Student: The target is a NUDIX hydrolase from Tetrasphaera, with this sequence: MPIPDFVLRLREKVGNDLLPMTGATGVIRDADGRILLGFRSDSQDWALPSGIIEPFEEPAVALAREVEEETGIVARIDALVAISATPEVNYPNGDRAAYIDFTFTGTALSGEPYPADGENVEVGWFALDDLPPLRESSVFRLEKALSYDGTTWFAEHPTARPLAKPPTAQPATGRGSAYSAEGD

The starting design is a minibinder of 68 residues: MSAADRLFAAILRRYASREDPDSPQGRIFALAGRELIAAGASREELAERLSRLASTWRGPEDFSPLLR

This is the structural model for those sequences.
């Protein structure tokens, strides 16, 4: 993807140092349930469409914009299915980044896919039973979209456990995020 | 349980012997098979398409012997 102006300005001050970034990734389906994928010019692999969220931009708006810019597909964004952190991303130019990714599902409304902005060599629709090999982050995000049941996925602390309930019932809580190893 | 459901169960057992069914890849494989069944795929289509998907992700795989 082209480097956004705000990132270029930051890089003028910090060089290649690690930057925290936000990105949006889309699992966009057509009427037949096929998945939109692009063959990345830079990494030479198939991946889900994704892009950097600009300052002051809403994440779903950013995703819809990036999908259209990269593929020509106009999509409705339907649900936030996962929030996750990436490992360190190292770009060929030496830039380092760490993303918080917002993974959405969406529905194609119009357009035929093509490599609209040079981010991809090829863009196309793939049936779920005919997927090409995907990079590991795309496999993870695709699985979260396909498993989505109305609840956004996020990683939980691995030792969280339900609390015992008194007879006057309170919901058990086994929940994620910033919870200590001993905390329930 | 339909003949397609029985074949799919056998395919899943074969798949799980070589790939963790709870991995993201394993879950996608199972979801792909369920979508094919819901779309009315024949037993032959199910075996062929899932063999292709497994082969793409893991190396050569052929579920057609399970049609017997």
């Amino acid at each position: 993807m082209p480097i956004p102006d705000f990132v270029l300005r930051l890089r003028e001050k910090v060089g290649n140092d690690l930057l925290p970034m936000t990105g949006a990734t889309g699992v966009i389906r057509d009427a037949d349930g096929r998945i939109l994928l692009g063959f990345r010019s830079d990494s030479q692999d198939w991946a889900l469409p994704s892009g950097i969220i600009e300052p002051f931009e809403e994440p779903a708006v950013a995703l819809a914009r990036e999908v259209e810019e990269e593929t020509g597909i106009v999509a409705r964004i339907d649900a936030l299915v996962a929030i996750s952190a990436t490992p360190e991303v190292n770009y060929p130019n030496g830039d380092r980044a760490a993303y918080i990714d917002f993974t959405f599902t969406g529905t194609a409304l119009s357009g035929e896919p093509y490599p609209a902005d040079g981010e991809n060599v090829e863009v196309g629709w793939f049936a779920l039973d005919d997927l090409p090999p995907l990079r590991e982050s795309s496999v993870f995000r695709l699985e979260k979209a396909l498993s989505y049941d109305g609840t956004t996925w996020f990683a939980e602390h691995p030792t969280a456990r339900p609390l015992a309930k008194p007879p006057t019932a309170q919901p058990a809580t086994g929940r994620g995020s910033a919870y200590s190893a001993e905390g329930d | 349980m339909s003949a397609a459901d029985r074949l799919f169960a056998a395919i899943l057992r074969r798949y799980a012997s070589r790939e963790d069914p709870d991995s993201p890849q394993g879950r996608i494989f199972a979801l792909a098979g369920r979508e094919l069944i819901a779309a009315g795929a024949s037993r032959e289509e199910l075996a062929e398409r899932l063999s292709r998907l497994a082969s793409t992700w893991r190396g050569p795989e052929d579920f057609s012997p399970l049609l017997r």

Where do the two meet?

Tutor: The target offers a loop running from Leu128 to Leu134, a helix bearing Val139, Leu142, Glu143 and Leu146, and Arg29 on a strand. The binder's helix 2 lies against that helix and reaches the loop and Arg29, while its helix 3 follows the loop. Every structure and outcome here is a prediction, with no measured affinity behind it.

Student: Call the best design so far the parent, and compare each mutant with it. What happens with P24R and W57N together?

Tutor: That mutant ranks far lower. In the parent, Pro24 on helix 2 rests against the target's Val139 and Glu143, and Trp57 on helix 3 touches the target's Leu131. The mutant cannot be placed reliably on the target, so its contacts are unknown. Trading two rings for polar side chains may cost nonpolar contact on both helices, but the two effects cannot be separated.

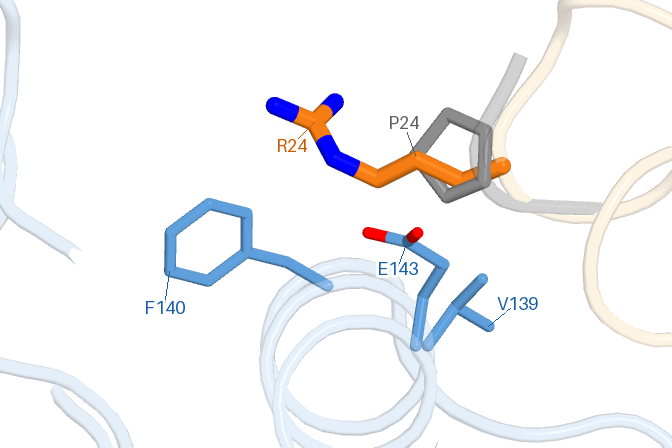
P24R beside the target's Val139, Phe140 and Glu143, with the old side chain gray, the new one orange and target residues blue. In every panel, a dashed line is a polar contact in that particular model; a bond that most other predictions lack is treated as absent in the text.

Student: How about L36I with R49K?

Tutor: The pair is predicted to be very damaging. The binder's Leu36, on helix 2, and Arg49, on helix 3, both press against the target's Asp129, and Arg49 forms a salt bridge with it. No dependable binding mode emerges for the mutant, although hydrophobicity and charge are conserved. Shape may matter: isoleucine branches closer to the backbone, and lysine lacks arginine's broad guanidinium group.

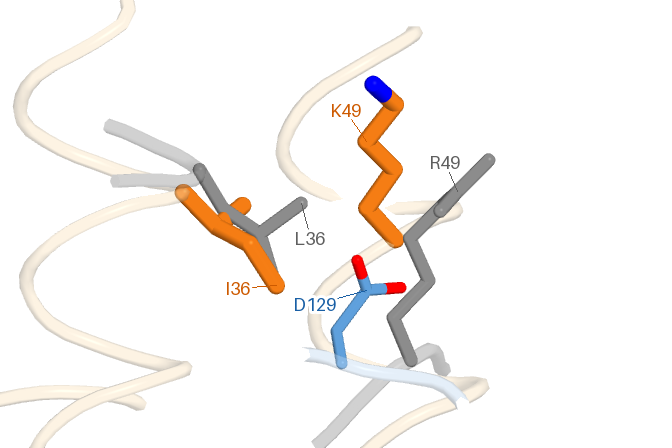
R49K and L36I near the target's Asp129, with the mutant laid onto the parent's pose.

Student: And R49Y by itself?

Tutor: It is far inferior by the score. Tyrosine is uncharged and cannot replace the salt bridge to the target's Asp129, and the mutant's position on the target is uncertain. I infer that the charge pair helps anchor helix 3, though fitting a rigid ring there could also be a problem.

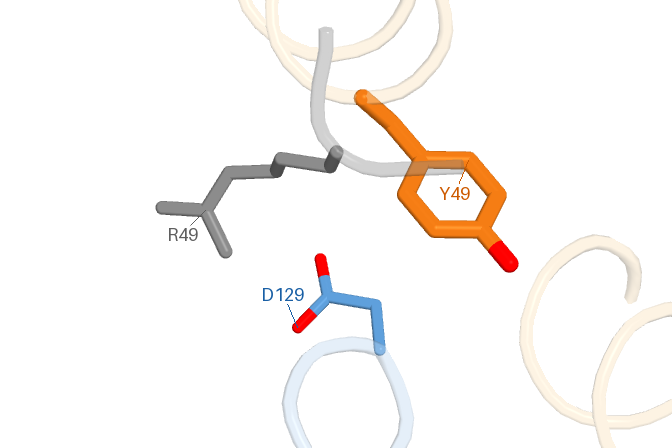
R49Y next to the target's Asp129.

Student: What does S64R do?

Tutor: It is predicted to be harmless, ranking about level with the parent, and is not carried forward. Position 64 is on the binder's helix 4, where neither serine nor arginine keeps a lasting contact with the target. An added positive charge seems to offer little without a partner.

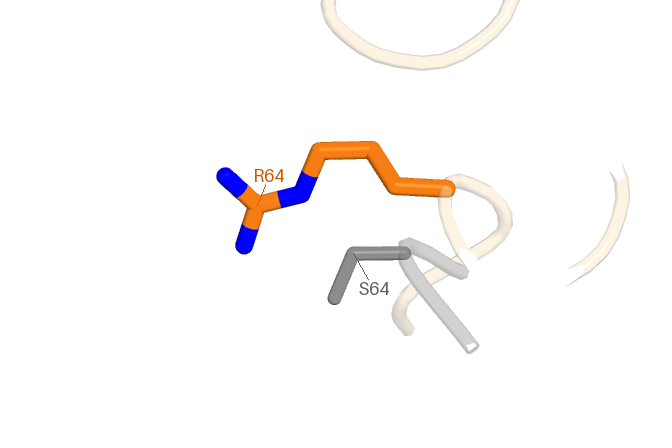
S64R, with no target residue close enough to be drawn.

Student: What about L36A?

Tutor: This substitution is predicted to destabilize the complex greatly. Alanine removes most of the side chain that lies against the target's Asp129, and no trustworthy pose remains. Leu36 may fill space around that aspartate and partly shield its salt bridge with the binder's Arg49 from water.

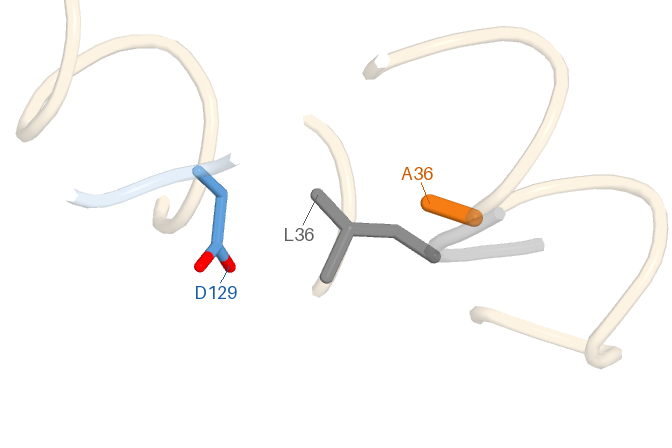
L36A beside the target's Asp129.

Student: Suppose A32S and L53V come together.

Tutor: The mutant ranks much lower. Ala32 on helix 2 sits against the target's Leu128 and Asp129, and Leu53 on helix 3 also meets Asp129. How the mutant would dock is unclear. Serine may put a hydroxyl in a cramped spot, and the shorter valine may fall short of the loop; either or both could be responsible.

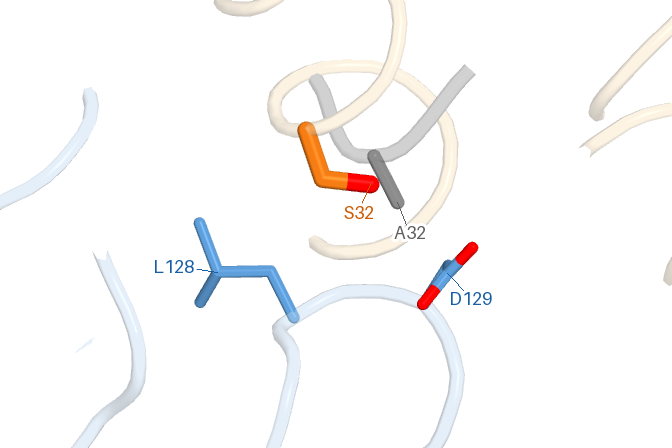
A32S with the target's Leu128 and Asp129.

Student: How does I28M with T56F fare?

Tutor: Together they are predicted to be very harmful. Ile28 on helix 2 nestles among the target's Val139, Leu142, Glu143 and Leu146, while Thr56 on helix 3 lies on the target's Pro132 and Pro133. The mutant has no reliable pose to inspect. Flexible methionine might fit less snugly, or phenylalanine might crowd the prolines.

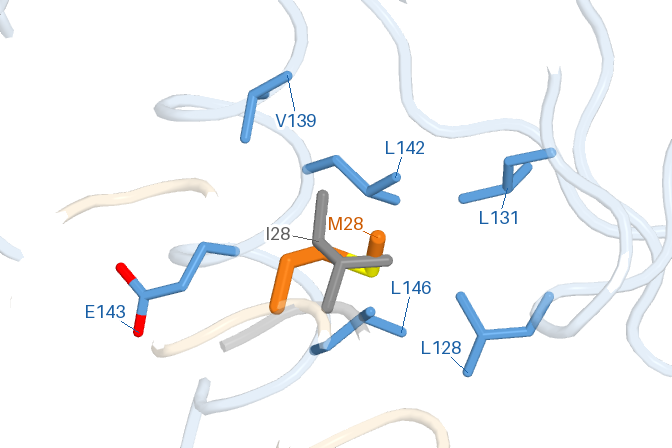
I28M among the target's Leu128, Leu131, Val139, Leu142, Glu143 and Leu146.

Student: And I28R with L31I?

Tutor: By the score, that pair is far inferior. The parent's Ile28 and Leu31, a turn apart on helix 2, share the target's Leu146, whereas the mutant finds no convincing placement. Arginine would bring a charge into a largely hydrophobic patch, which is usually costly, but the altered branching at position 31 may contribute too.

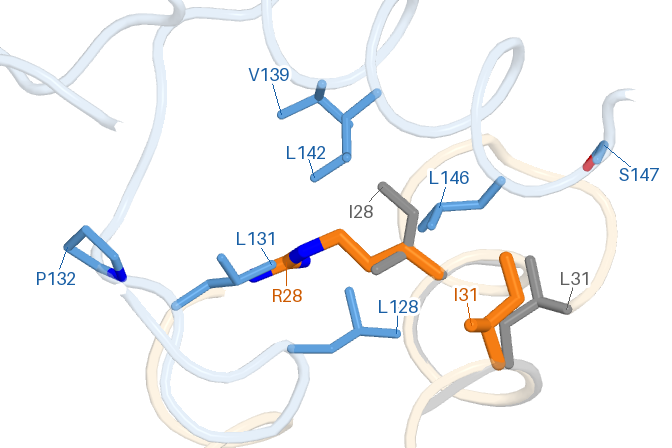
I28R and L31I laid onto the parent's pose, near target residues including Val139, Leu142 and Leu146.

Student: What comes of S17E with Q25R?

Tutor: This mutant ranks higher and becomes the parent, with both substitutions carried forward. Gln25 on helix 2 touches only the target's Val139. Arg25 keeps that contact and adds a salt bridge to the target's Glu136 and a hydrogen bond to the backbone of its Leu134. Position 17, on helix 1, has no persistent target contact before or after. Arginine's reach and charge are the likelier explanation, although no mutant isolates Q25R.

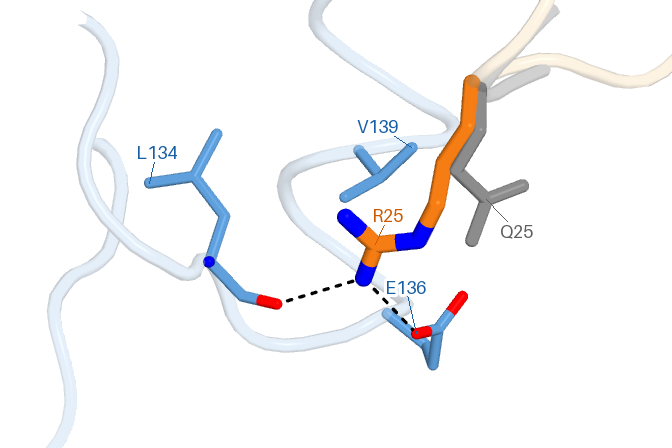
Q25R with the target's Leu134, Glu136 and Val139.

Student: On that parent, what do A32I and E35Y do?

Tutor: They are predicted to be strongly destabilizing to the complex. Glu35 on helix 2 forms a salt bridge with the target's Arg29 and leans on its Leu128, but Tyr35 holds no consistent contact. Ile32 still meets the target's Leu128 and Asp129. Elsewhere, the binder's Pro24 loses the target's Glu143, and its Leu53 loses Asp129. The missing charge and the added bulk could each disturb the fit.

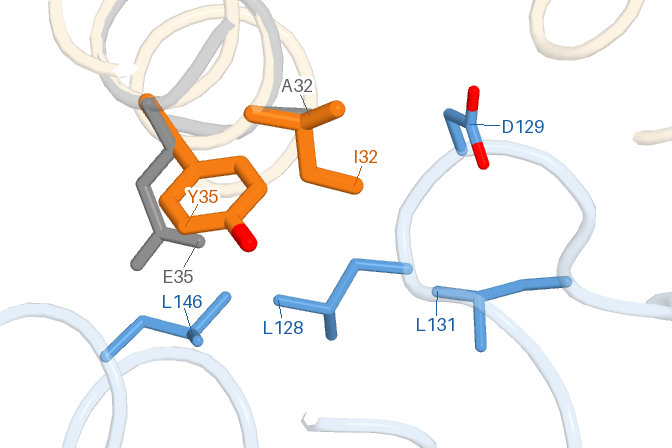
A32I and E35Y near the target's Leu128, Asp129, Leu131 and Leu146, with the parent binder laid onto the new pose.

Student: What about E35R alone?

Tutor: It ranks far below the parent. The substitution puts a positive side chain where glutamate pairs with the target's Arg29, and the binder no longer has a well-defined pose. Losing the salt bridge, perhaps with added repulsion, is a plausible cause, and the Tyr35 mutant lacks that bridge as well.

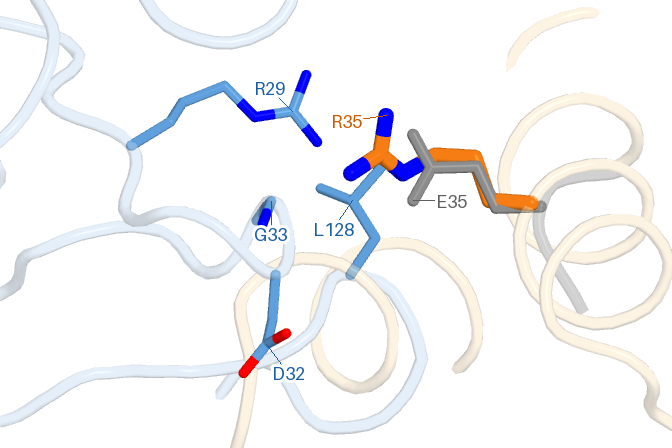
E35R laid onto the parent's pose, with the target's Arg29, Asp32, Gly33 and Leu128.

Student: And L31F?

Tutor: It is predicted to be advantageous, and Phe31 joins Glu17 and Arg25 in the parent. Leu31 touches only the target's Leu146, while phenylalanine keeps that contact and extends to the neighbouring Ser147. The larger, flat side chain probably covers more of the target helix while remaining hydrophobic.

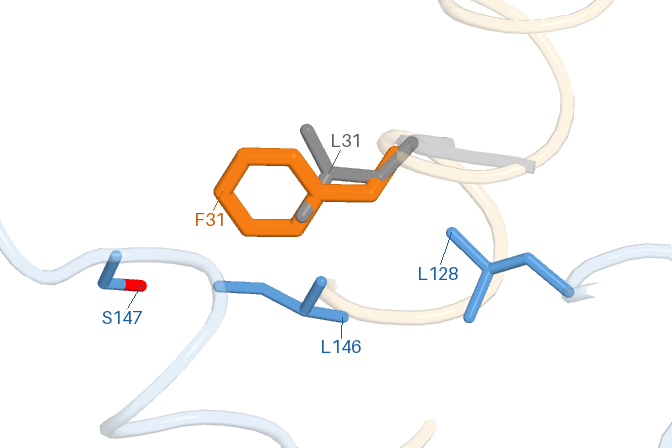
L31F beside the target's Leu128, Leu146 and Ser147.

Student: How does A32I do on its own?

Tutor: The mutant is much inferior by the score. Like alanine, Ile32 contacts the target's Leu128 and Asp129, but the binder shifts. Its Ile28 loses the target's Val139, its Phe31 loses Ser147, and its Glu35 loses the salt bridge to Arg29. This suggests that a small residue lets helix 2 sit close. A side chain can keep its own partners while costing its neighbours theirs.

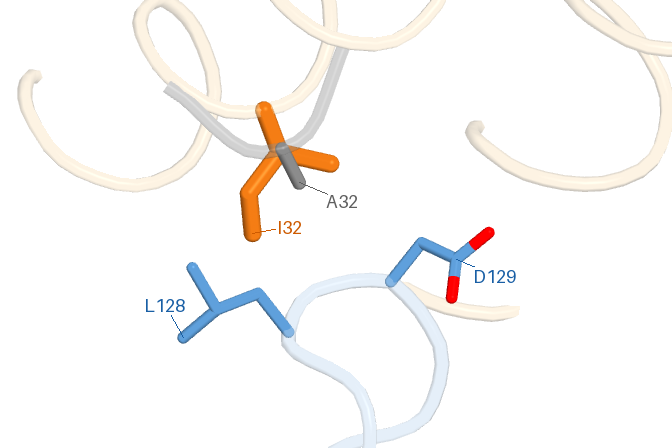
A32I against the target's Leu128 and Asp129.

Student: What is the outcome for I28W?

Tutor: It is predicted to be highly damaging. Isoleucine fits among the target's Val139, Leu142, Glu143 and Leu146, and with tryptophan the docking becomes uncertain. The double ring is probably too large for that space, even though it is hydrophobic.

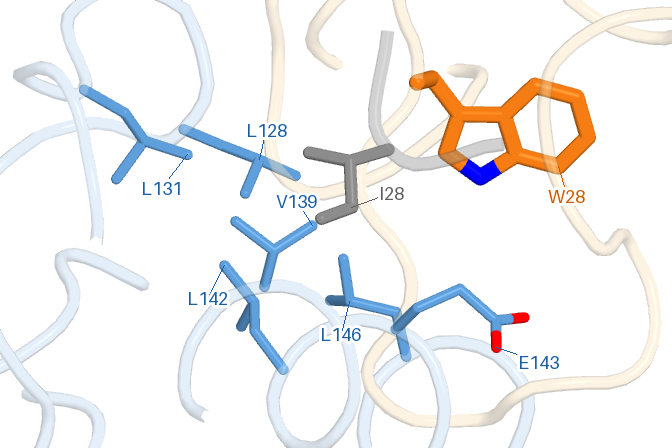
I28W laid onto the parent's pose, among target residues including Val139, Leu142, Glu143 and Leu146.

Student: What does R49Y do in the current parent?

Tutor: Once more it ranks far lower. The positive partner for the target's Asp129 is gone, and again there is no credible pose. The contacts gained by Arg25 and Phe31 on helix 2 apparently cannot make up for this change on helix 3.

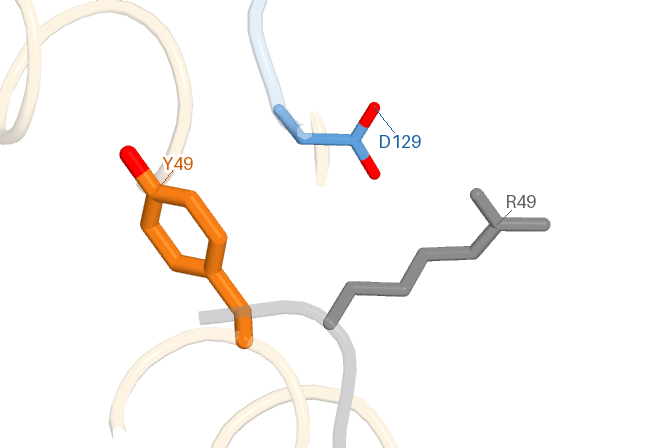
R49Y near the target's Asp129.

Student: And I28Y?

Tutor: Tyrosine there is predicted to be severely harmful. With no reliable placement, it is unclear whether any of isoleucine's contacts along the target helix survive. A bulky ring with a polar tip may suit that patch poorly. Methionine, arginine, tryptophan and tyrosine all reach farther than isoleucine, so a need for compactness fits all four, though only the aromatic ones appear as single substitutions.

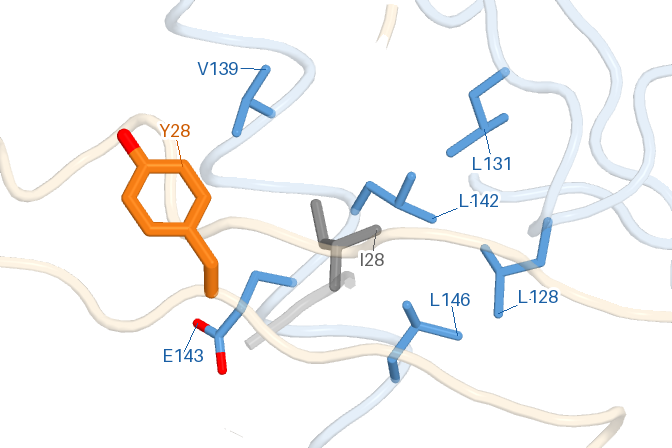
I28Y laid onto the parent's pose, with target residues including Val139, Leu142, Glu143 and Leu146.

Student: What happens with T56E?

Tutor: It ranks lower, a milder drop than the other losses, and the parent stays. Thr56 lies against both Pro132 and Pro133 of the target, whereas Glu56 retains only Pro133. Prolines offer a carboxylate neither a positive charge nor a hydrogen bond donor, so the short, partly nonpolar threonine probably suits them better.

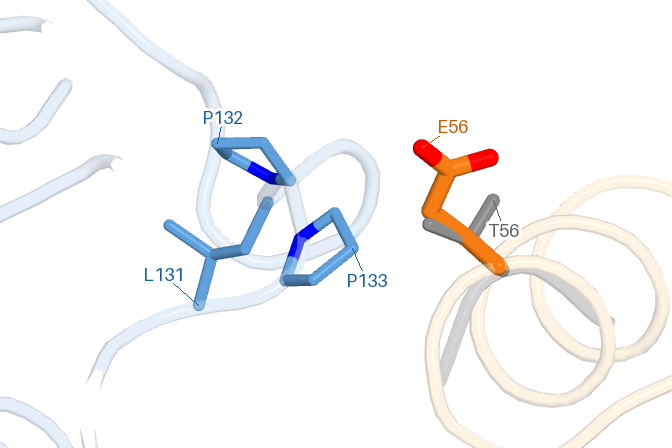
T56E with the target's Leu131, Pro132 and Pro133.

Student: Which design comes out best overall?

Tutor: The one carrying S17E, Q25R and L31F, which ranks far higher than the start and has a confidently predicted interface: MSAADRLFAAILRRYAEREDPDSPRGRIFAFAGRELIAAGASREELAERLSRLASTWRGPEDFSPLLR

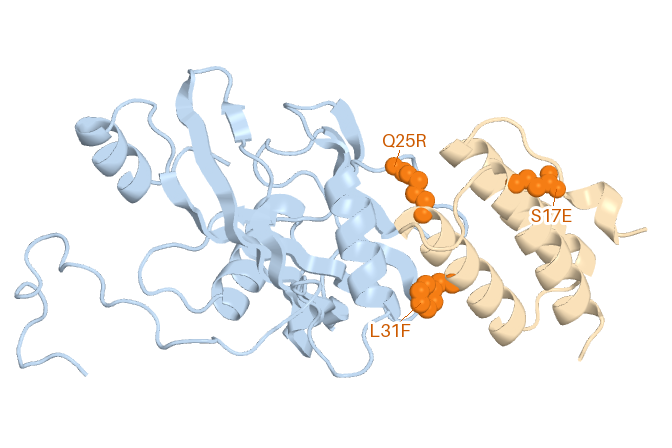
The whole final complex, with the target pale blue, the binder pale orange and the side chains changed by S17E, Q25R and L31F as orange spheres.

Student: So what does this target want from a binder?

Tutor: Along the target helix, the predictions favor hydrophobic side chains of well-matched size: compact Ile28 in the middle, Pro24 against the target's Val139 and Glu143, and aromatic Phe31 over its Leu146 and Ser147. At the target loop, they favor a small Ala32, with Leu36 and Leu53 around the target's Asp129 and Thr56 on its two prolines. The binder's Trp57 rests on the target's Leu131 and, in the final model, hydrogen bonds to the backbone of Leu131 and Pro132.

Around these, the favored design matches charges. Its Arg25, Arg27 and Arg49 pair with the target's Glu136, Glu143 and Asp129 respectively, and its Glu35 pairs with the target's Arg29. Arg27 also hydrogen bonds to the target's Ser147, though no mutant tests its importance.

The single substitutions argue against large rings at binder position 28, extra bulk at 32, a reversed charge at 35, trimming 36 to alanine, tyrosine at 49 and glutamate at 56. Even conservative pairs of substitutions around the target's Asp129 rank far lower, so the predictions favor preserving shape there as well as chemistry.